# A nanobody against the copper chaperone CopZ

The target is the copper chaperone CopZ from Actinomycetes.

Target sequence: MQKAGADAVAHPPPDHRPSTRGVEMATATYTVTGMTCEHCVASVKEEVGEIPGVTGVDVDLASGRLDVTSEGDVDRSAVESAVTEAGYQLS

Starting nanobody, numbered sequentially rather than by an antibody scheme: QLQLVESGGGLVQPGGSLRLSCEASGFTVIFRAMGWYRQAPGKQRELVAFIRISGRTEYADSVKGRFTISRDNAKNTVYLQMNSLRPEDTAIYYCATRDVDYYRSGGEFDYWGKGTPVTVSS

Predicted structure:
Amino acid sequence: MQKAGADAVAHPPPDHRPSTRGVEMATATYTVTGMTCEHCVASVKEEVGEIPGVTGVDVDLASGRLDVTSEGDVDRSAVESAVTEAGYQLS
Amino acid sequence: QLQLVESGGGLVQPGGSLRLSCEASGFTVIFRAMGWYRQAPGKQRELVAFIRISGRTEYADSVKGRFTISRDNAKNTVYLQMNSLRPEDTAIYYCATRDVDYYRSGGEFDYWGKGTPVTVSS
Repeated sequence: MQKAGADAVAHPPPDHRPSTRGVEMATATYTVTGMTCEHCVASVKEEVGEIPGVTGVDVDLASGRLDVTSEGDVDRSAVESAVTEAGYQLS
Repeated sequence: QLQLVESGGGLVQPGGSLRLSCEASGFTVIFRAMGWYRQAPGKQRELVAFIRISGRTEYADSVKGRFTISRDNAKNTVYLQMNSLRPEDTAIYYCATRDVDYYRSGGEFDYWGKGTPVTVSS
């Protein structure tokens, strides 16, 4: 299903460029409270993933652990805002 | 495998209304961002409406107040209610989605339906 559906306009290919040398990849770990289901997890992943520079988001429902991987630094306040937009709290 | 099937397009007079439907298979619509795009002849495909996993919606300025995106989880379907239609809304309308891990692909919608044509003509 790599070509699912009709596409009258070629969509851009996935980014094939490797990370450039000198761009630091950072991983920060946070705790999210208020998540009770996999839909909650999906919402948090979406909102956090939209933060500029984010290249990976991992969320564990049971523990509330949120790992954010990014190119360069991502402010805690941006993560907090994204989690709040998803409907939950960053602790 | 993922499939998106649009329907509900047609010919309508200016000021009229249409409701487009997008039936999804291979995934559950509330677990992905869903969008409607349109492409008029000779023009670039443009985002019309977008609904996030959380249910928050966003609209292109040209359609705000006239179009409403919604979803029905029981039918695994996304809708675009189009009111006060104008000739400028004439286009092929496409349903699209992206993976929740879209950040690896640059945030682009990468699964598309075949489209449903809409003509608004006096």

All structures, and all judgments of whether an edit strengthens, weakens or preserves binding, are computed rather than measured.

## 1. R98->V

Predicted binding strength for the R98->V mutant is lower than for the running best, here the starting design. In the binder's CDR3, R98 forms salt bridges with target E46 and E50, whereas valine makes no lasting contact. The pose shifts: binder S54 gains contacts with target E46 and E47, but binder Y102 loses part of its hold on E46 and E50. This acidic patch appears to favor a long, positive side chain, and R98 stays.

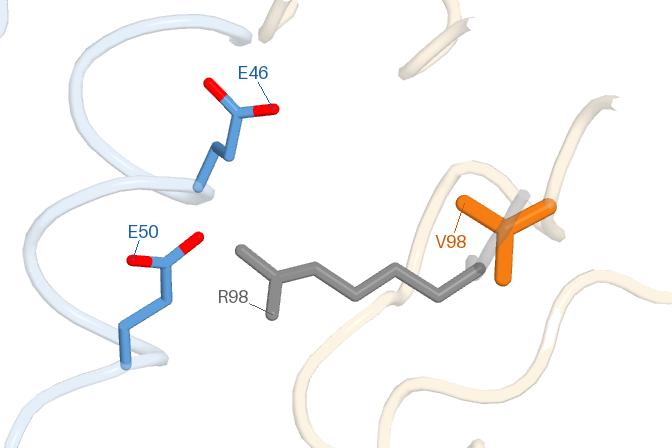
R98->V beside target E46 and E50, with the old side chain gray, the new one orange and target residues blue. Dashes in these pictures mark polar contacts in a single prediction; only those that persist from model to model count as bonds in the text.

## 2. A33->S

In terms of binding the target, A33->S is predicted to leave the binder on par with the running best. Alanine in CDR1 only grazes target E46, while serine hydrogen-bonds to it, and in the shifted pose binder F31 packs against target A42. The new bond may merely repay the cost of taking a hydroxyl out of water. A33 is retained.

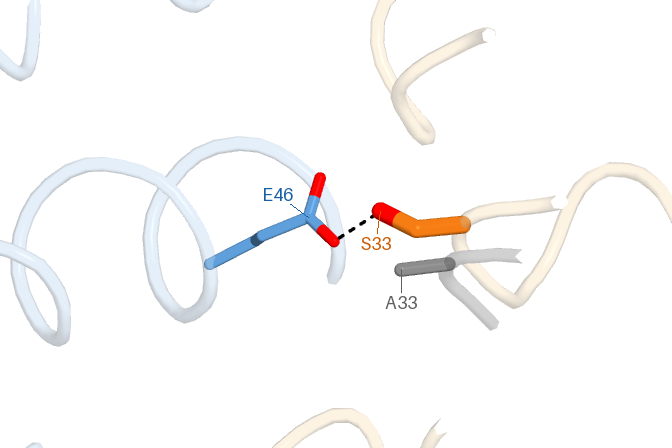
A33->S beside target E46.

## 3. I53->L

With I53->L, modelled binding weakens. In CDR2, I53 lies against target H39, A42, S43 and E46, and its backbone hydrogen-bonds to H39 and E46. Leucine preserves those bonds, but the pose moves and the packing against H39 is lost. Since the side chains are isomers, shape probably matters here beyond hydrophobicity. I53 stays.

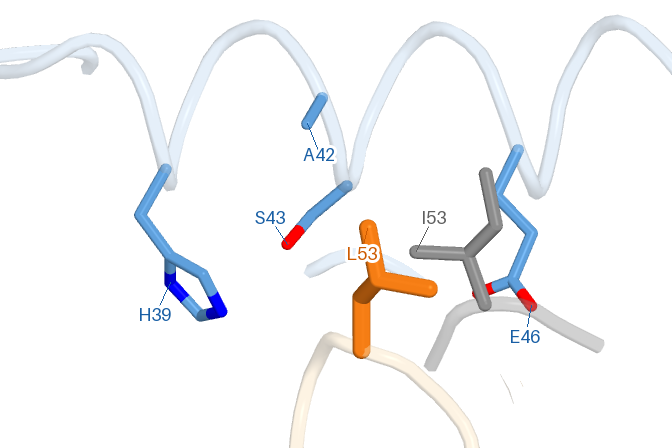
I53->L among target H39, A42, S43 and E46.

## 4. D101->Y

If D101->Y is introduced into the binder, binding is expected to stay about the same. The CDR3 aspartate hardly reaches target K45, whereas tyrosine rests against it. As the pose adjusts, however, binder Y103 loses its hydrogen bond to the backbone of target V57. Gain and loss may cancel, and the edit is not carried forward.

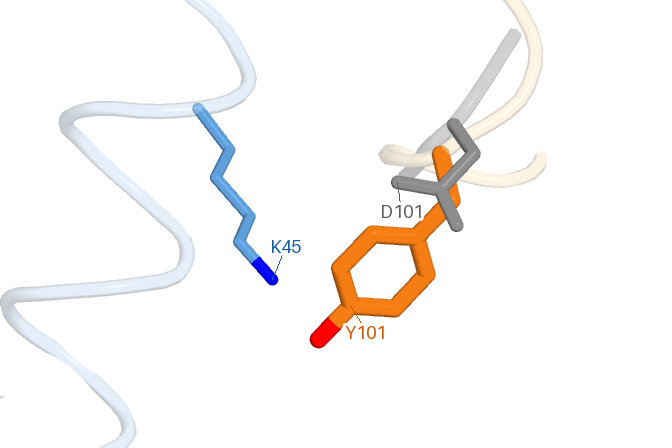
D101->Y beside target K45.

## 5. D101->R

Computed binding strength for the D101->R mutant is lower than for the running best. Arginine finds no stable partner, and in the altered pose binder Y102 loses its packing against target E46 and its hydrogen bonds to the backbone of E46 and E50. Because neutral tyrosine is tolerated, the likelier trouble is the added positive charge near target K45, rather than the missing negative one. D101 remains.

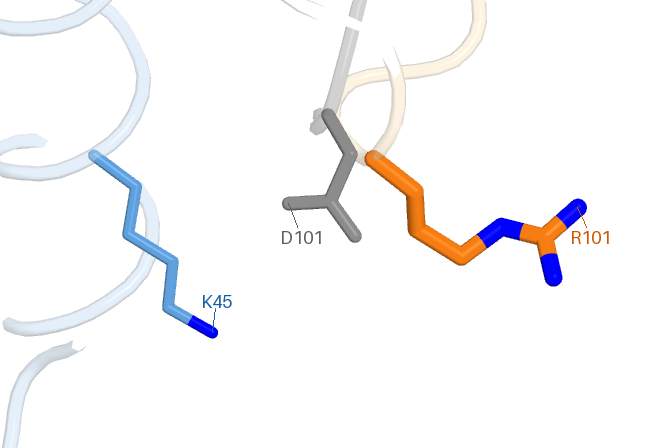
D101->R beside target K45.

## 6. I53->R

I53->R is predicted to make the binder far inferior to the running best. Isoleucine fits against the target helix from H39 to E46, but the arginine mutant cannot be placed reliably, so its contacts are unknown. A long, charged group presumably suits this close-packed spot poorly, despite the acidic residues nearby. The edit is dropped.

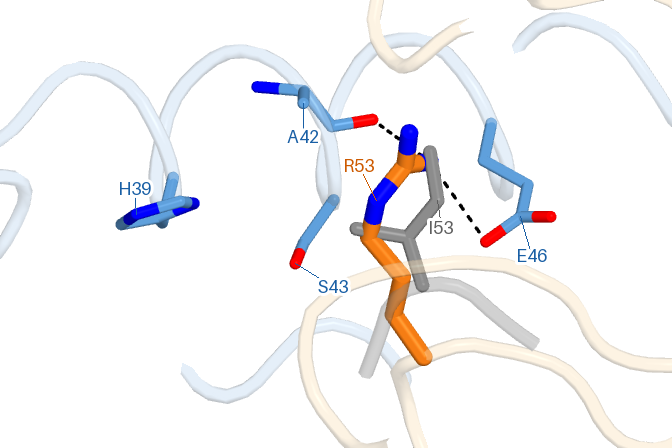
I53->R with target H39, A42, S43 and E46.

## 7. I53->T

With I53->T, predicted binding weakens, and again no dependable pose emerges. Threonine branches as isoleucine does, but it is shorter and polar. Taken with leucine and arginine, this suggests that the surface around target H39 and A42 selects for nonpolar bulk and shape together. I53 is kept.

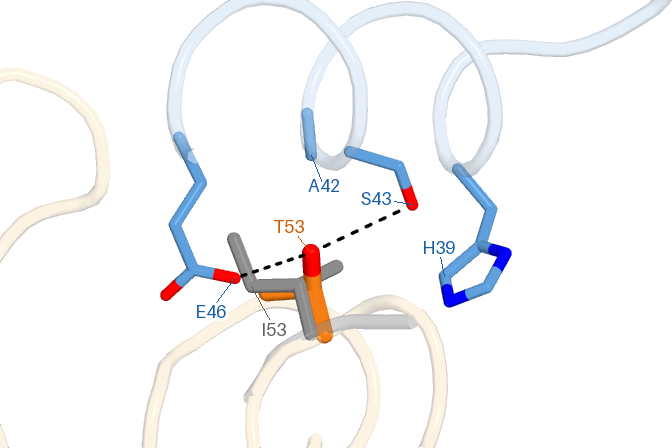
I53->T with target H39, A42, S43 and E46.

## 8. Y102->F

If Y102->F is introduced, binding to the target is expected to improve. The CDR3 tyrosine packs against target E46 and E50, and hydrogen-bonds to their backbone and to the E50 side chain. Phenylalanine gives up these bonds and, in a shifted pose, extends the packing to target G49. The ring seems to be the useful part, perhaps settling better with no hydroxyl to accommodate. This mutant becomes the running best.

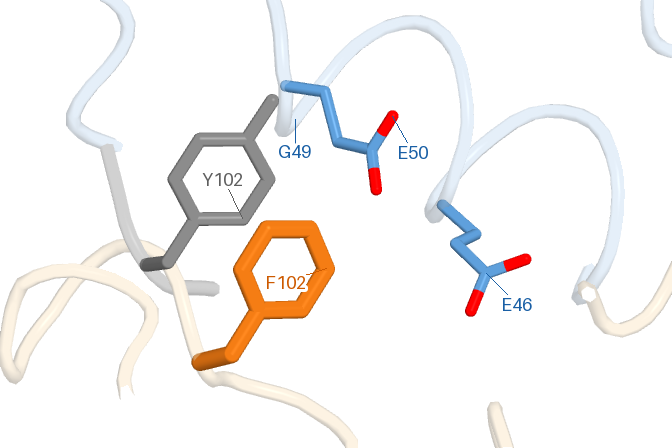
Y102->F against target E46, G49 and E50.

## 9. S54->G

Predicted binding strength for the S54->G mutant is higher than for the running best. The CDR2 serine only brushes target S43, E46, E47, E85 and A86, and glycine just skims S43 and E46. The gains arise next door as the pose shifts: binder R52 packs against target E50, and binder R56 forms a salt bridge with it. Glycine plausibly gives the loop room or flexibility to seat these arginines. G54 joins F102 in the running best.

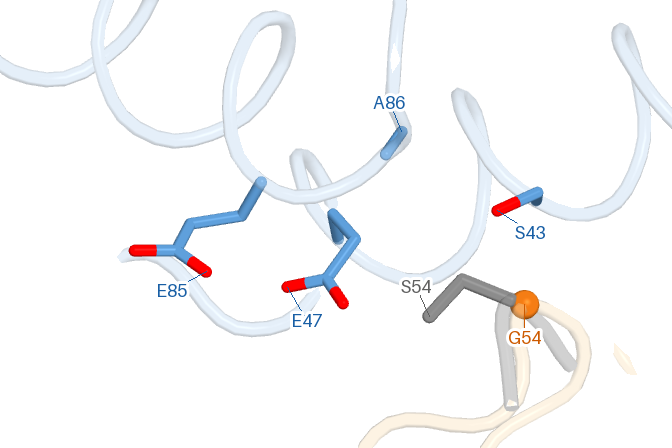
S54->G near target S43, E47, E85 and A86.

## 10. E108->I

In terms of computed binding, E108->I leaves the binder level with the running best. The CDR3 glutamate has only a glancing contact with target M1, and isoleucine has no persistent one. The position appears to contribute little, and E108 stays.

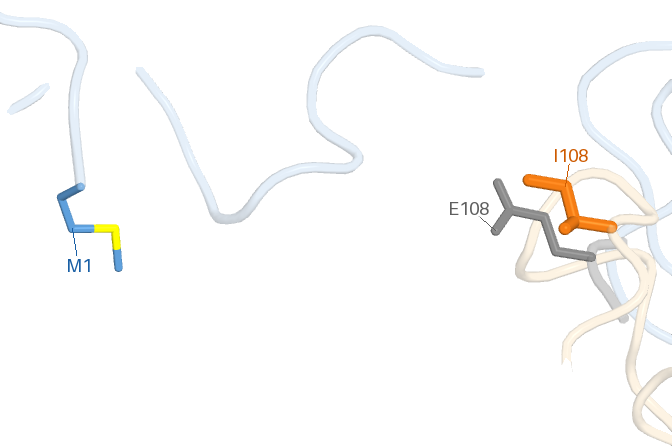
E108->I with target M1.

## 11. R56->E

With R56->E, modelled binding weakens greatly. In CDR2, R56 forms salt bridges with target E47, E50 and E85 and also leans on E85. The glutamate mutant yields no trustworthy pose, most likely because the reversed charge turns attraction to this acidic cluster into repulsion. R56 is retained.

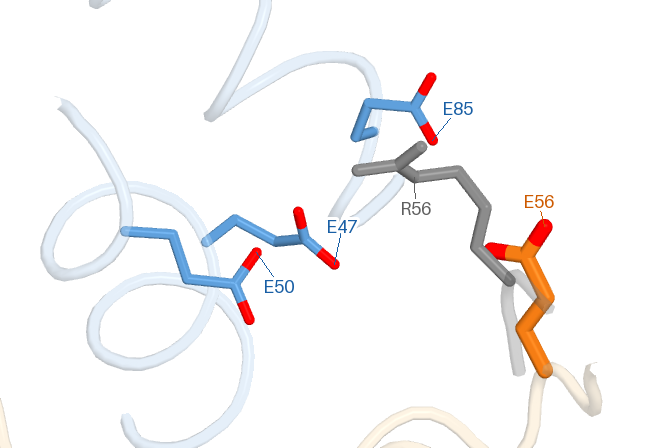
R56->E with target E47, E50 and E85.

## 12. R56->N

If R56->N is introduced, binding is predicted to weaken. Asparagine hydrogen-bonds to target E85 but cannot replace the salt bridges to E47, E50 and E85. The penalty is smaller than for glutamate, consistent with a site that prefers positive to neutral, and neutral to negative. R56 again stays.

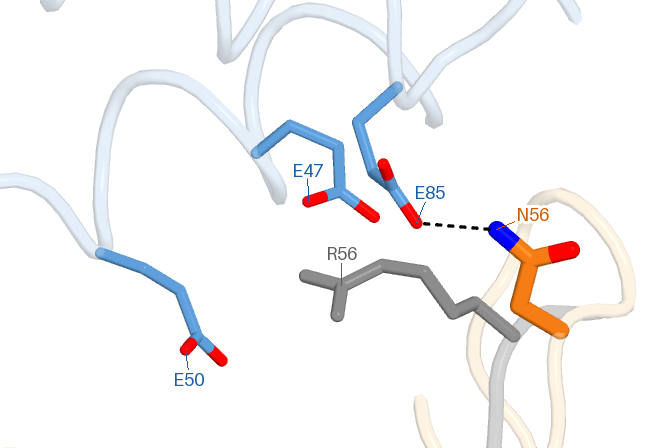
R56->N with target E47, E50 and E85.

## 13. G54->Q

Modelled binding strength for the G54->Q mutant is lower than for the running best. Glutamine adds a hydrogen bond to the backbone of target E85. Meanwhile binder R52 stops packing against target E50, and binder R56 loses its bridge to E50 and its packing against E85. As with serine, a side chain here seems to hinder the neighboring arginines. G54 is kept.

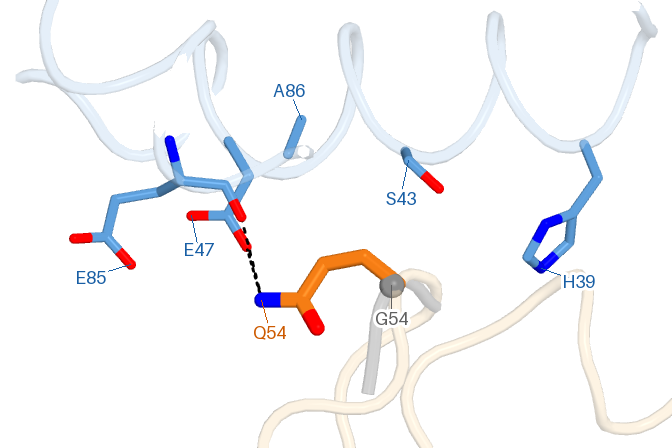
G54->Q near target H39, S43, E47, E85 and A86.

## 14. Y103->F

Y103->F is predicted to leave the binder on par with the running best. Although the pose shifts, either CDR3 ring covers target G49, T55, G56 and V57, and only the hydrogen bond to the V57 backbone disappears. Packing therefore appears to supply most of this residue's contribution. Y103 remains.

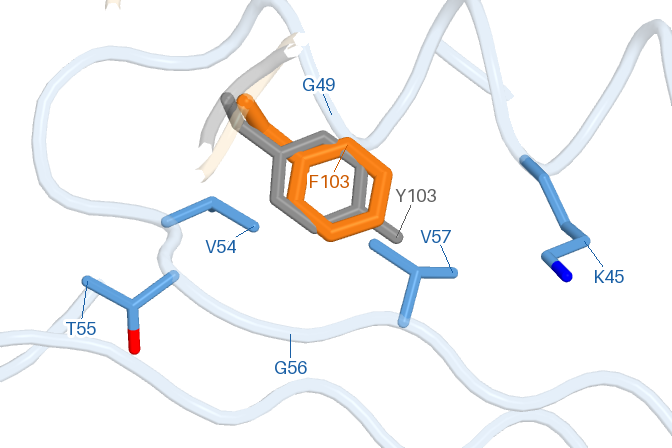
Y103->F near target K45, G49, V54, T55, G56 and V57, with the old binder laid onto the new pose.

## 15. R52->E

With R52->E, predicted binding weakens sharply. In CDR2, R52 lies along target E46 and E50 and forms a salt bridge with E50. No reliable pose is found for the mutant. As at binder position 56, a carboxylate facing the target's glutamates is probably repelled, and the edit is dropped.

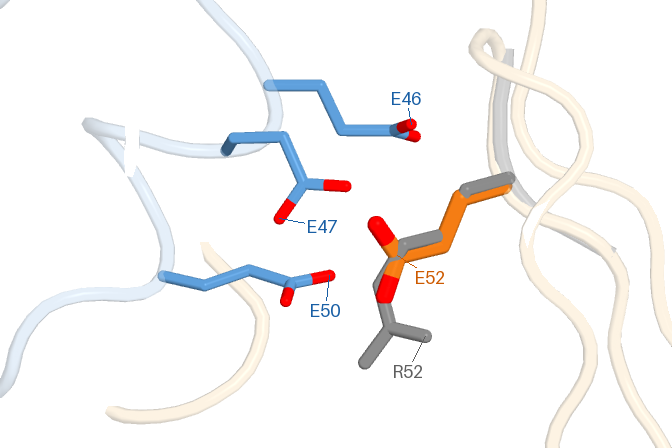
R52->E near target E46, E47 and E50, with the mutant laid onto the earlier design's pose.

## 16. D110->L

If D110->L is introduced, binding is expected to improve. Neither aspartate nor leucine at this CDR3 position holds a steady contact with the target, so contacts do not explain the gain. Less negative charge near an acidic partner, or an effect on loop shape, is possible but conjectural. The edit is carried forward.

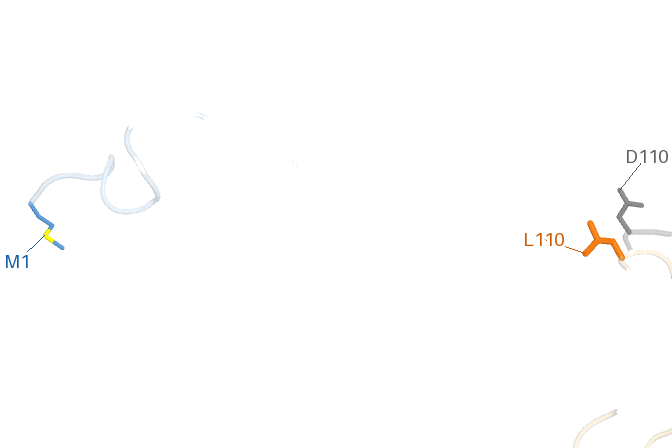
D110->L with target M1.

## The resulting design

The overall best combines S54->G, Y102->F and D110->L. It is predicted to bind far better than the starting nanobody, and its interface is modelled with confidence.

Final sequence: QLQLVESGGGLVQPGGSLRLSCEASGFTVIFRAMGWYRQAPGKQRELVAFIRIGGRTEYADSVKGRFTISRDNAKNTVYLQMNSLRPEDTAIYYCATRDVDFYRSGGEFLYWGKGTPVTVSS

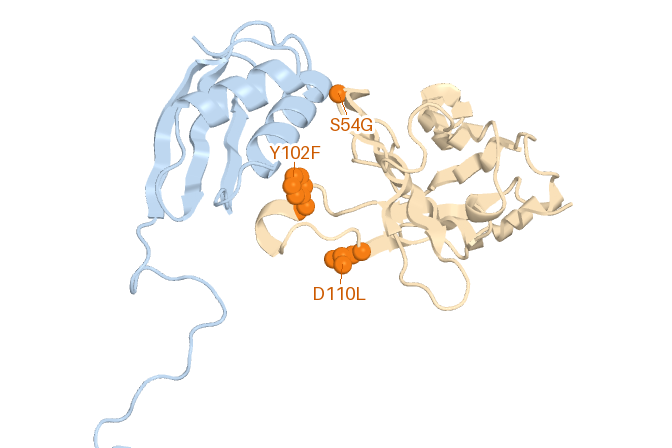
The whole final complex, with the target pale blue, the binder pale orange and the changes S54->G, Y102->F and D110->L as orange spheres.

## What CopZ wants from a binder

The predictions favor arginines at binder positions 52, 56 and 98, facing the acidic cluster of target E46, E47, E50 and E85. They favor isoleucine at 53, fitted against target H39, A42, S43 and E46, with binder I30 and F31 also covering H39. Glycine is preferred at 54, apparently because it lets the adjacent arginines settle. In CDR3, aromatic rings carry the packing: phenylalanine at 102 against target E46, G49 and E50, and tyrosine or phenylalanine at 103 against target G49 and the T55 to V57 strand. Leucine is favored over aspartate at binder position 110, for reasons that remain unclear.

The predictions argue most strongly against glutamate at binder positions 52 or 56 and arginine at 53. They also disfavor the neutral replacements tried at 56 and 98, leucine or threonine at 53, glutamine at 54, and arginine at 101. An added hydrogen bond is not in itself a predicted gain on this surface, and is best avoided when it costs packing or a salt bridge.